# Fitting a minibinder to a GrpB family protein

The surface our binder covers is mostly one face of a helix near the N-terminus of the target, a GrpB family protein from Candidatus Saccharibacteria. It offers nonpolar side chains and a threonine toward one end, and a tyrosine flanked by lysines toward the other.

Here is the target: MSVIVKEYSSKLIERFTQEKYRLSKLLPTDIKIEHVGSSAVFIGGKNIIDILIGVPKRKDMIFIKNILTKNGYFEGSDNHEDRIFLANTKEETGEGDFHVHICPIKEESYENFIILRNFLKNNPEKAQEYLKKKYEFAKEANFDRKKYKALKSAYVSKLLVEAKK

And here is our starting design, a helical minibinder of 90 residues: MKEELEEMIEVIDEFLEEYEESEDGEEFFEWLANSEAFDKFMKLFKKIGGPDVFEDVLMQEAEDLEELAERLAERLKEYKKFVEEKLKKQ

Here is the predicted structure of the unmutated complex.
């Protein structure tokens, strides 16, 4: 591993660990806190750290969200019955931001984050292909966040089908 | 509280074993960040109390993860002694 790549991964690990510790003090002990997304597999891109927060039941999602909004997080607009999104800055525009996903532990929304992370960690060629595709999607979307998310979501769905084999 | 103290000693020993087995601080903290042992430690720590091992280490500036891991291992050994002393009083 090159010195530059190691400095990048060490920075992400340090930042995630610090935030995980902070969140562990704020949240009940039956909450899971996982490092997910591209920063968890060190494949480059923006310095955004994705945190998966697993709750026992769907009804617990609102309670955890409310703790986070009092502790440096802002609720995003892309929420579902089985996933709540928050970021530590409004507009989700800063480099080095934390993005939080609250999901119920036993549901597909939670499991898919873990499956994708582990698949990419164990398949570096797939991780590099994913990075390349994300760049291509960003260019195709031409700053349209909704279009980018749709293109990425479709590709991730294909990756998940492969990972679950 | 005897069972919780014994369980904490086992968790601390798991952390220290992983610290010794890891090639470097990056490998150790990558394991720590994704381990159920960390969650178990926090659950037990909330019941047992005592010196906050992670706060003093993780919230201080460090030059690299190797130094941070070394500091954490030292603080875990100190906390283990605290837990062992508390266990003797059971």
């Amino acid at each position: 591993m090159s010195v530059i790549v190691k400095e990048y991964s060490s920075k992400l690990i340090e930042r995630f660990t610090q935030e995980k510790y902070r969140l562990s003090k704020l949240l009940p002990t039956d909450i899971k806190i996982e490092h997910v997304g591209s920063s968890a597999v060190f494949i480059g891109g923006k310095n955004i750290i994705d945190i998966l927060i697993g709750v026992p039941k769907r009804k617990d999602m609102i309670f955890i969200k409310n703790i986070l909004t009092k502790n440096g997080y802002f609720e995003g607009s892309d929420n579902h019955e089985d996933r709540i999104f928050l970021a530590n800055t409004k507009e989700e525009t800063g480099e080095g931001d934390f993005h939080v996903h609250i999901c119920p532990i036993k549901e597909e929304s939670y499991e898919n984050f873990i499956i994708l992370r582990n698949f990419l960690k164990n398949n570096p060629e797939k991780a590099q292909e994913y990075l390349k595709k994300k760049y291509e999607f960003a260019k195709e979307a031409n700053f349209d966040r909704k279009k980018y998310k749709a293109l990425k979501s479709a590709y991730v769905s294909k990756l998940l089908v492969e990972a679950k084999k | 509280m005897k069972e919780e103290l014994e369980e904490m000693i086992e968790v601390i020993d798991e952390f220290l074993e992983e610290y010794e087995e890891s090639e470097d601080g990056e490998e150790f903290f990558e394991w720590l960040a994704n381990s159920e042992a960390f969650d178990k430690f926090m659950k037990l720590f909330k019941k047992i109390g005592g010196p906050d091992v992670f706060e003093d280490v993780l919230m201080q500036e460090a030059e690299d993860l190797e130094e941070l891991a070394e500091r954490l291992a030292e603080r875990l050994k100190e906390y283990k002694k605290f837990v062992e002393e508390k266990l003797k009083k059971q």

Every structure and every effect on binding here comes from a computer model, not from measurement. We compare each candidate with the incumbent, the best design so far. Substitutions are always in the binder, and the residues they contact belong to the target.

## 1. E26D + D52S + F54W + M59V

We begin with the binder's Glu26, which contacts target Lys6 and Ser9. In a binder loop, Asp52 hydrogen-bonds to Tyr21 and pairs with Lys25, while Phe54 rests against Tyr21. Met59 just grazes Gln18 and Tyr21.

This candidate is predicted to bind much worse, and the model cannot place it reliably. Losing the Asp52 charge may matter, but we cannot separate four substitutions.

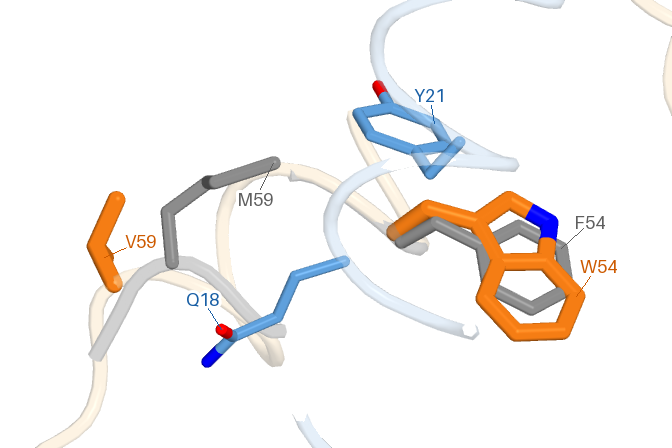
M59V and F54W on the earlier pose near target Gln18 and Tyr21, with old side chains in gray, new ones in orange and target residues in blue. Dashes in these pictures mark polar contacts in a single prediction; the text goes by what most predictions agree on, which may be fewer bonds.

## 2. E30V + S35A + D52P + F54Y

The same two loop residues beside target Tyr21 change. So do Glu30, which lies against Phe42 and forms a salt bridge with Lys121, and Ser35, which brushes Lys20.

By the model, binding becomes far less likely, with no dependable pose. Valine and proline cannot form salt bridges, which is one plausible cost.

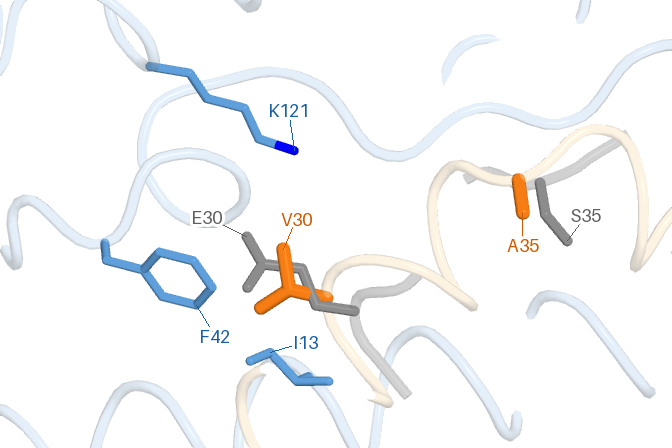
E30V and S35A, with target Ile13, Phe42 and Lys121.

## 3. K43H + L58Q

The binder's Lys43 leans on target Thr29. Leu58, in helix 4, covers Thr17 and Tyr21 and makes a backbone hydrogen bond to Gln18.

The pair is expected to reduce affinity sharply, and no clear complex emerges. Perhaps polar glutamine covers that patch poorly, though the histidine could also contribute.

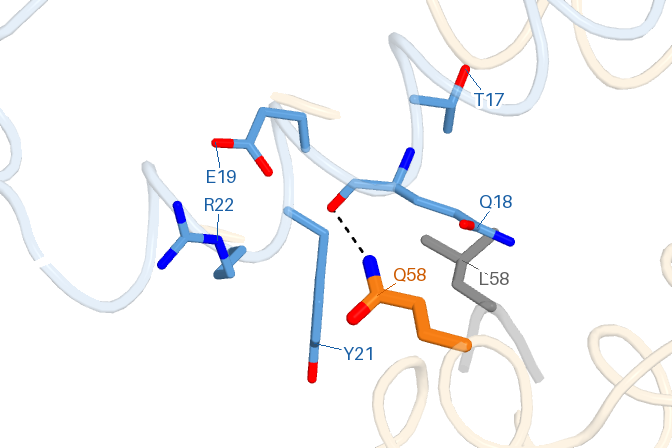
L58Q, with target residues including Thr17, Gln18 and Tyr21.

## 4. E36H + F38H

Now look at binder helix 3. Glu36 hardly reaches target Lys32, whereas Phe38 sits against Lys20 and Tyr21.

The prediction is much worse binding, without a settled placement. Phe38 is the likelier loss, since a smaller, more polar ring would be a poorer partner for a tyrosine and the carbon chain of a lysine.

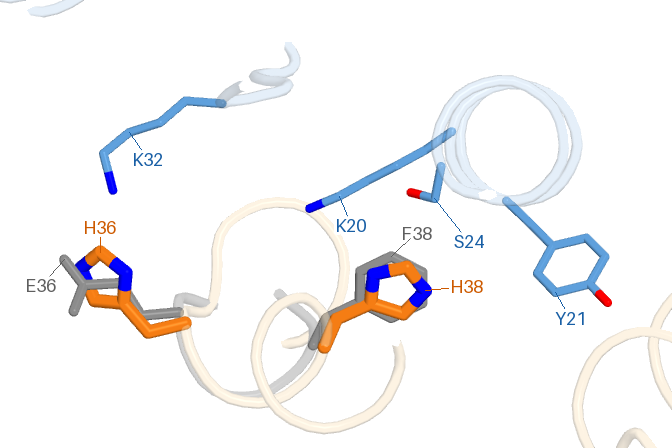
F38H and E36H, with target Lys20, Tyr21, Ser24 and Lys32.

## 5. L32F

Leu32, in binder helix 2, only skims target Thr17. What does a phenylalanine do here?

It is predicted to bind much better, and we have a new incumbent. Phe32 packs against Thr17, probably because its ring spans a gap that leucine leaves open. Binder Ala33 also reaches Thr17, Asn34 hydrogen-bonds to the His35 backbone, and Glu55 to Tyr21. In exchange, binder Phe29 leaves Thr17 and Asp52 loses its salt bridge to Lys25.

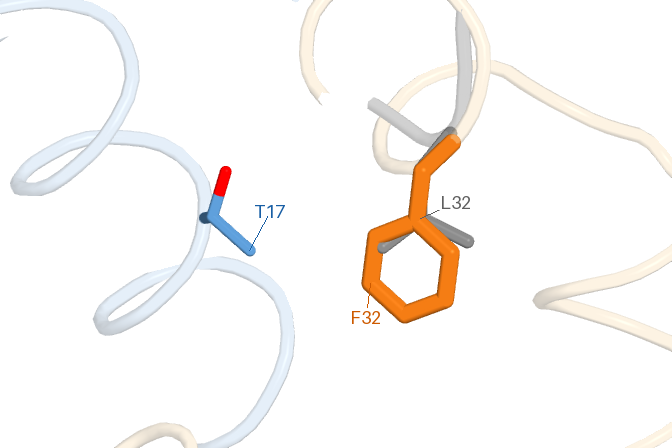
L32F beside target Thr17.

## 6. A33P + F54L

Next door, binder Ala33 touches target Phe16 and Thr17 and makes a backbone hydrogen bond to Lys20. Phe54 lies against Tyr21.

Together these substitutions are expected to enhance affinity, so both carry forward. Pro33 and Leu54 keep their predecessors' contacts. Elsewhere in the binder, Phe29 regains Thr17, Asp52 regains Lys25, and Lys46 also meets Lys25, while the links from Glu26 to Ile13, Glu30 to Lys121 and Asn34 to His35 disappear. Proline may stiffen a useful backbone shape, but either substitution could be responsible.

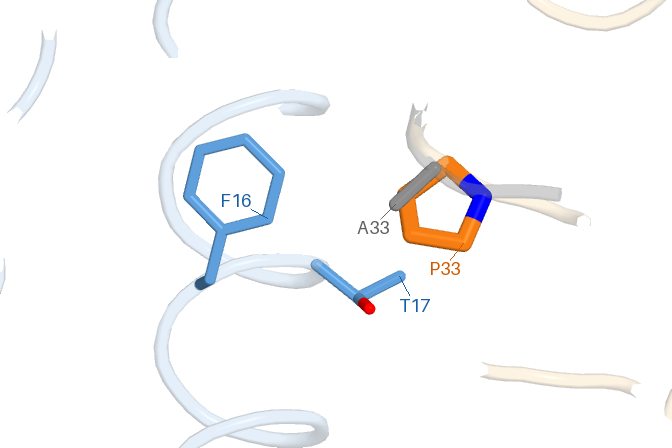
A33P, with target Phe16 and Thr17.

## 7. F29Q + P33L + M42Q + K43G

Between them, binder Phe29 and Pro33 contact target Ile13, Phe16, Thr17 and Lys20. Met42 covers Tyr21 and Ser24, and Lys43 meets Thr29.

The model finds this candidate far less likely to bind and gives no trustworthy pose. Two nonpolar contacts turn polar and a glycine enters a helix, so both packing and fold may suffer.

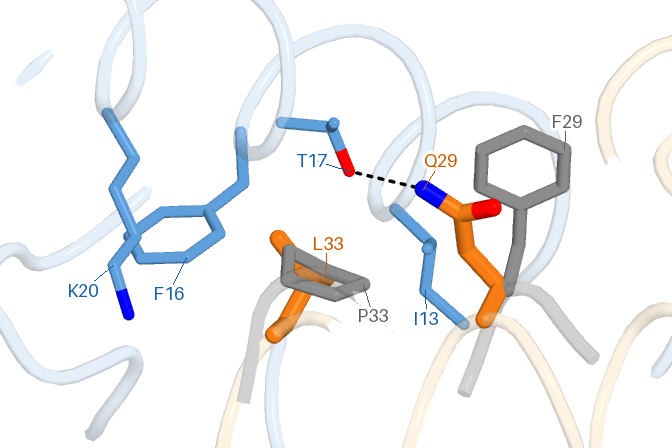
P33L and F29Q, with target Ile13, Phe16, Thr17 and Lys20.

## 8. P51F + E55D

Back in the binder loop, Pro51 has no lasting contact with the target, while Glu55 touches Tyr21 and pairs with Lys25.

Predicted binding is worse, so the incumbent stays. The binder adopts another pose, with Phe51 on target Tyr8 and Asp55 contacting Lys134, Tyr148 and Lys152. Removing proline may loosen the loop. Notice that new contacts alone do not mean improvement.

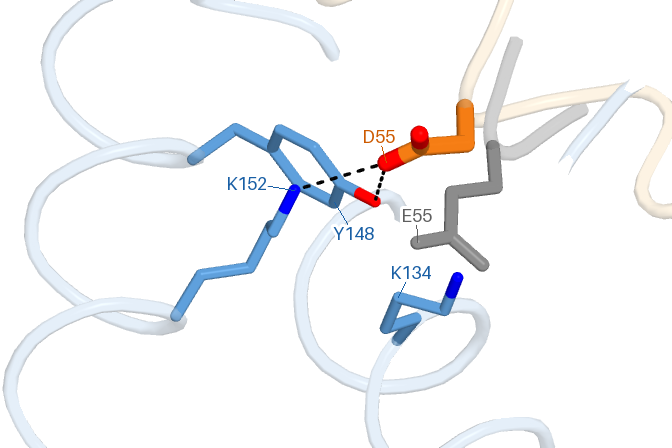
E55D near target Lys134, Tyr148 and Lys152, with the old binder overlaid on the candidate's pose.

## 9. E30K + F38L + L54K + E55R

Binder Phe38, Leu54 and Glu55 all touch target Tyr21, and Glu55 also pairs with Lys25. Glu30 now only grazes Ile13 and Phe42.

A large drop in affinity is expected, and the placement is uncertain. Added positive charge probably sits badly near target Lys20 and Lys25, and the binder gives up its Phe38 ring as well.

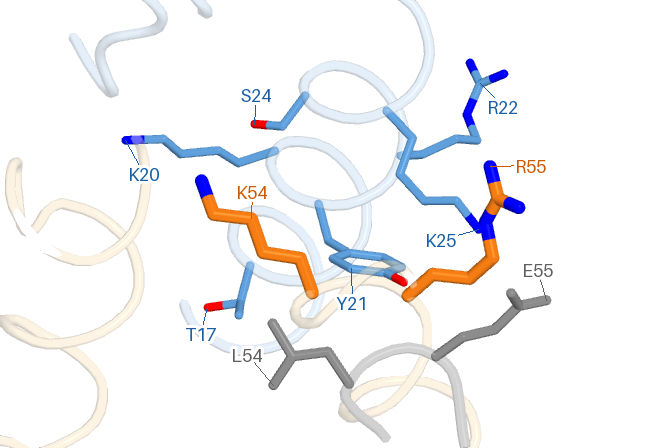
E55R and L54K on the earlier pose, with target residues including Lys20, Tyr21, Arg22 and Lys25.

## 10. P51F + M59F

Here two phenylalanines replace binder Pro51 and Met59, neither of which holds a steady contact with the target.

The result is much less likely to bind, by the model, and has no reliable pose. Contacts do not explain this. With candidate 8, it suggests that Pro51 helps shape the loop, although neither tests P51F alone.

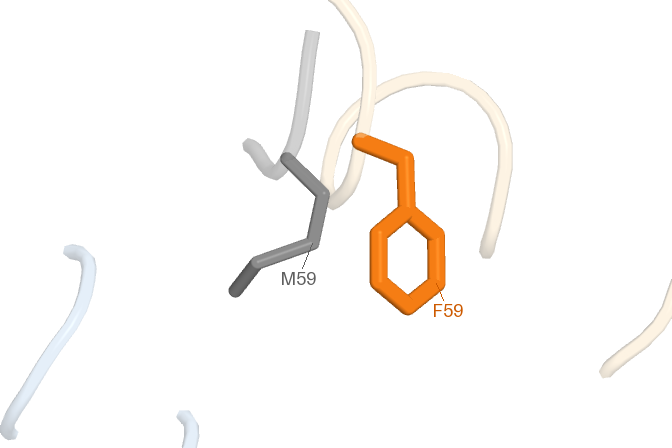
M59F on the earlier pose, with no target residue close enough to draw.

## 11. M8L + M42V + E55D + M59F

Binder Met8 and Met59 make no consistent target contact. Met42 rests on Tyr21 and Ser24, and Glu55 on Tyr21, with its salt bridge to Lys25.

This combination is predicted to bind better and becomes the incumbent. Val42 keeps the methionine's partners, Leu8 and Asp55 have none that persist, and Phe59 spreads over target Glu14, Thr17 and Gln18. Binder Leu58 withdraws from Thr17, Gln18 and Tyr21, while Asp56 hydrogen-bonds to Gln18, Asp52 packs against Tyr21 and Pro33 reaches Ile13.

Helix 4 seems to settle differently, though no single substitution earns the credit. E55D and M59F each fare poorly alongside P51F, which adds to our suspicion of that substitution.

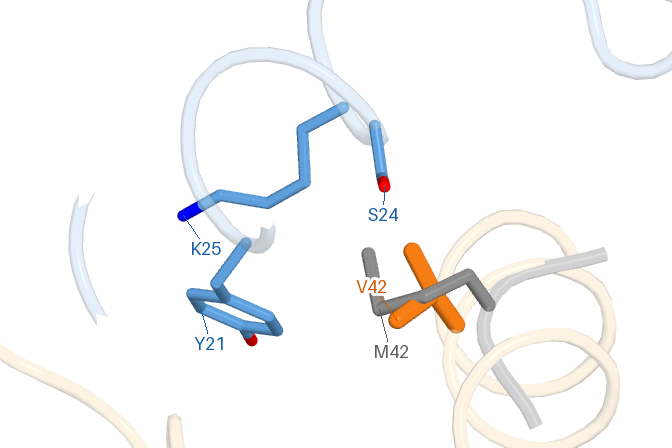
M42V, with target Tyr21, Ser24 and Lys25.

## 12. P33Q + V42Y + K46S + D56N

Binder Pro33 now contacts target Ile13, Phe16, Thr17 and Lys20, and Val42 covers Tyr21 and Ser24. Lys46 touches Lys25 and hydrogen-bonds to the backbone of Ser24 and Leu27, while Asp56 bonds to Gln18.

These substitutions are expected to reduce affinity greatly, and no firm pose remains. Serine is probably too short for the lysine's hydrogen bonds, and tyrosine may crowd the valine's space.

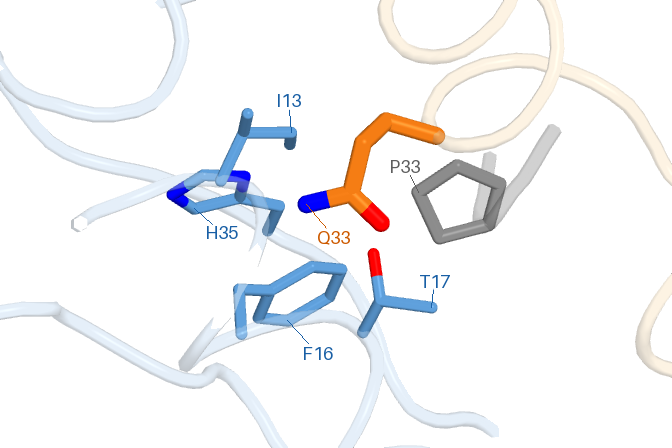
P33Q on the earlier pose, with target Ile13, Phe16, Thr17 and His35.

## 13. F29K + K43L + F45N + L54Y

The binder's Phe29 lies across target Ile13 and Thr17, and Leu54 against Tyr21. Lys43 and Phe45 make only glancing contact with Thr29 and Tyr21, respectively.

Binding is predicted to be far worse, with no convincing arrangement of the partners. Trading two phenylalanines for polar residues may weaken both the interface and the binder's own packing.

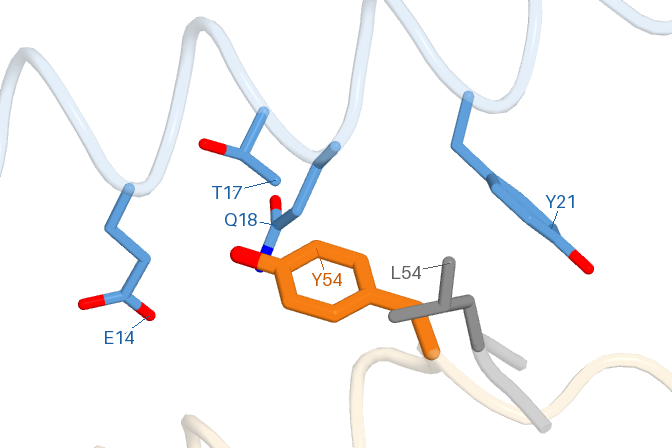
L54Y, with target Glu14, Thr17, Gln18 and Tyr21.

## 14. D52V

Binder Asp52 packs against target Tyr21, hydrogen-bonds to it and pairs with Lys25. Valine is similar in size but nonpolar.

By the model, this candidate is far less likely to bind. The pose shifts, putting Val52 against target Phe42. Because this substitution stands alone, we can reasonably infer that the carboxylate helps hold the binder in place.

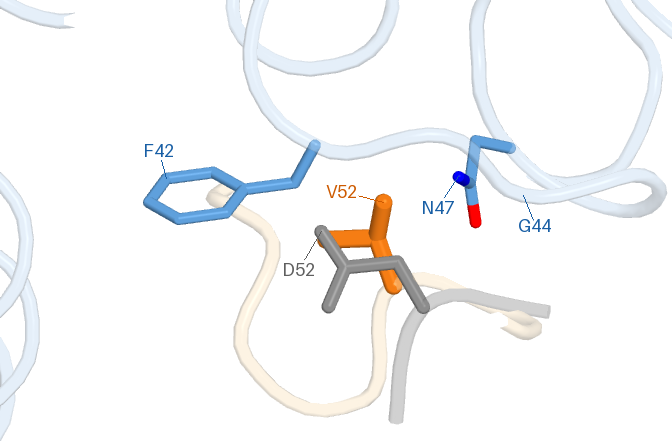
D52V near target Phe42, Gly44 and Asn47, with the old binder overlaid on the candidate's pose.

## 15. F32L

Binder Phe32 rests on target Thr17. This substitution restores the starting leucine in an interface that has since changed.

The reversal is expected to reduce affinity steeply. The binder sits differently, and Leu32 finds no stable partner. This mirrors candidate 5 and supports the idea that the ring's reach matters.

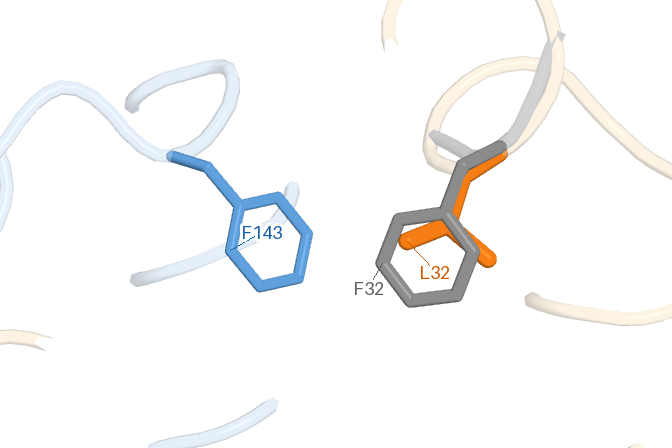
F32L and target Phe143, with the old binder overlaid on the candidate's pose.

## 16. E30R + F32N + P33K + F38M

Binder Glu30 touches target Phe42. Phe32, Pro33 and Phe38 together cover the helix face from Ile13 to Tyr21.

The model predicts much worse binding and cannot settle on a pose. Polar and charged side chains likely make poor replacements for that nonpolar cover, though we cannot apportion the loss.

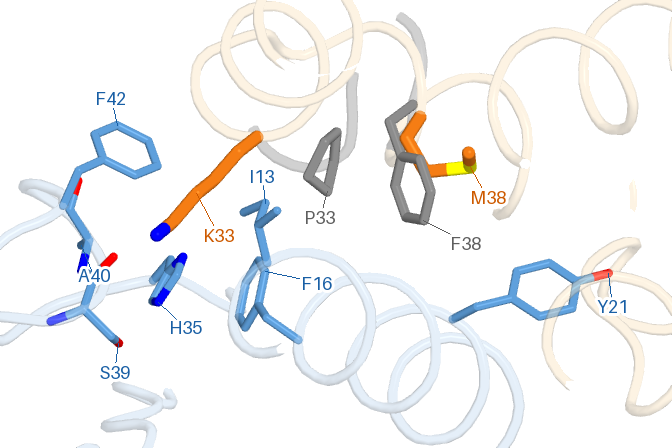
P33K and F38M on the earlier pose, with target residues including Ile13, Phe16, Tyr21 and Phe42.

## 17. V42R + K43N

In binder helix 3, Val42 sits on target Tyr21 and Ser24, while Lys43 scarcely reaches Thr29.

This pair is predicted to bind much worse. Arg42 touches Ser24 and Thr29 and hydrogen-bonds to the backbone of Pro28 and Ile31, and Asn43 meets Thr29. But position 42 no longer covers Tyr21, and binder Phe29, Pro33 and Leu65 all lose Ile13. The new polar contacts apparently do not repay the lost nonpolar packing.

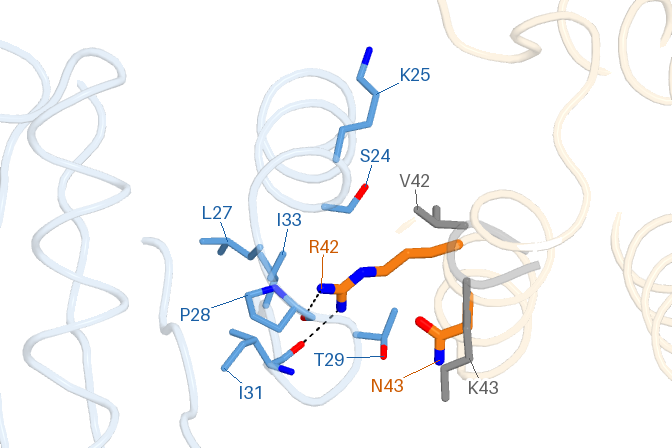
V42R and K43N, with target residues including Ser24, Pro28, Thr29 and Ile31.

## 18. D52S

We return to binder Asp52 and its partners, target Tyr21 and Lys25. Serine can still hydrogen-bond, but it is shorter and uncharged.

Binding becomes much less likely, by the model. In the altered pose, Ser52 merely brushes the target stretch from Gly44 to Asn47. Taken with valine, this suggests that neither size nor polarity is enough without the negative charge.

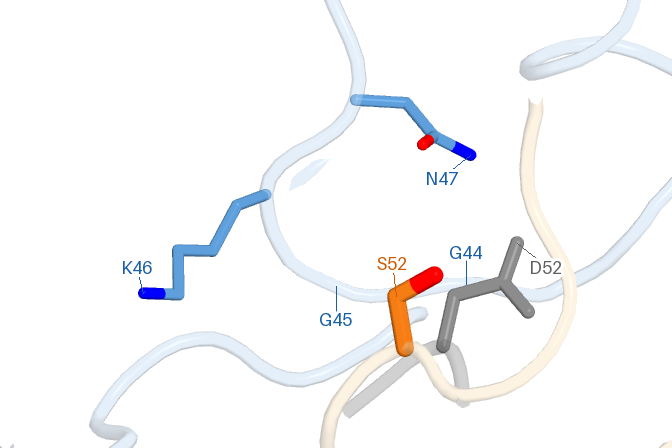
D52S near target Gly44, Gly45, Lys46 and Asn47, with the old binder overlaid on the candidate's pose.

## What this target wants

The best design is candidate 11, which is predicted to bind much better than the start. It carries M8L + L32F + A33P + M42V + F54L + E55D + M59F.

Here is its sequence: MKEELEELIEVIDEFLEEYEESEDGEEFFEWFPNSEAFDKFVKLFKKIGGPDVLDDVLFQEAEDLEELAERLAERLKEYKKFVEEKLKKQ

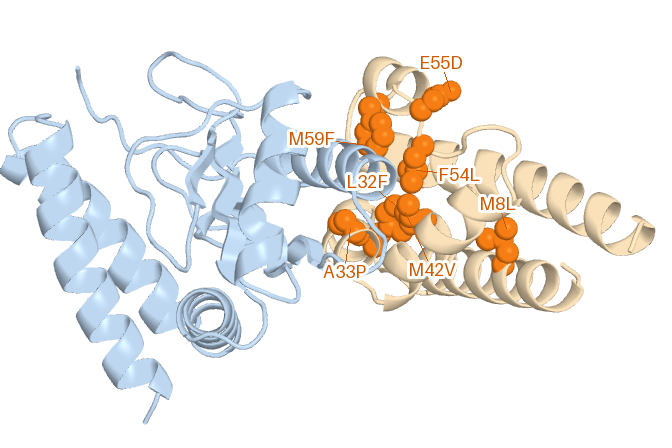
The whole final complex, with the target in pale blue, the binder in pale orange and side chains that differ from the start as orange spheres.

The predictions favor nonpolar cover along the target helix. Binder Phe29, Phe32, Pro33 and Phe59 gather around target Thr17, with Phe29, Pro33 and Leu65 covering Ile13. Binder Phe38, Val42 and Leu54 surround target Tyr21.

They also favor well-placed polar partners: binder Asp39 for target Lys20, Asp52 for Tyr21 and Lys25, Asp56 for Gln18, and Lys46 for the backbone of Ser24 and Leu27. Our firmest lessons, because single substitutions test them, are phenylalanine at binder position 32 and aspartate at 52.

The warnings from combined substitutions are more tentative. The predictions favor keeping binder Pro51, avoiding positive charge at positions 54 and 55, and not trading the nonpolar cover of target Ile13, Thr17 and Tyr21 for polar side chains, even ones that add hydrogen bonds.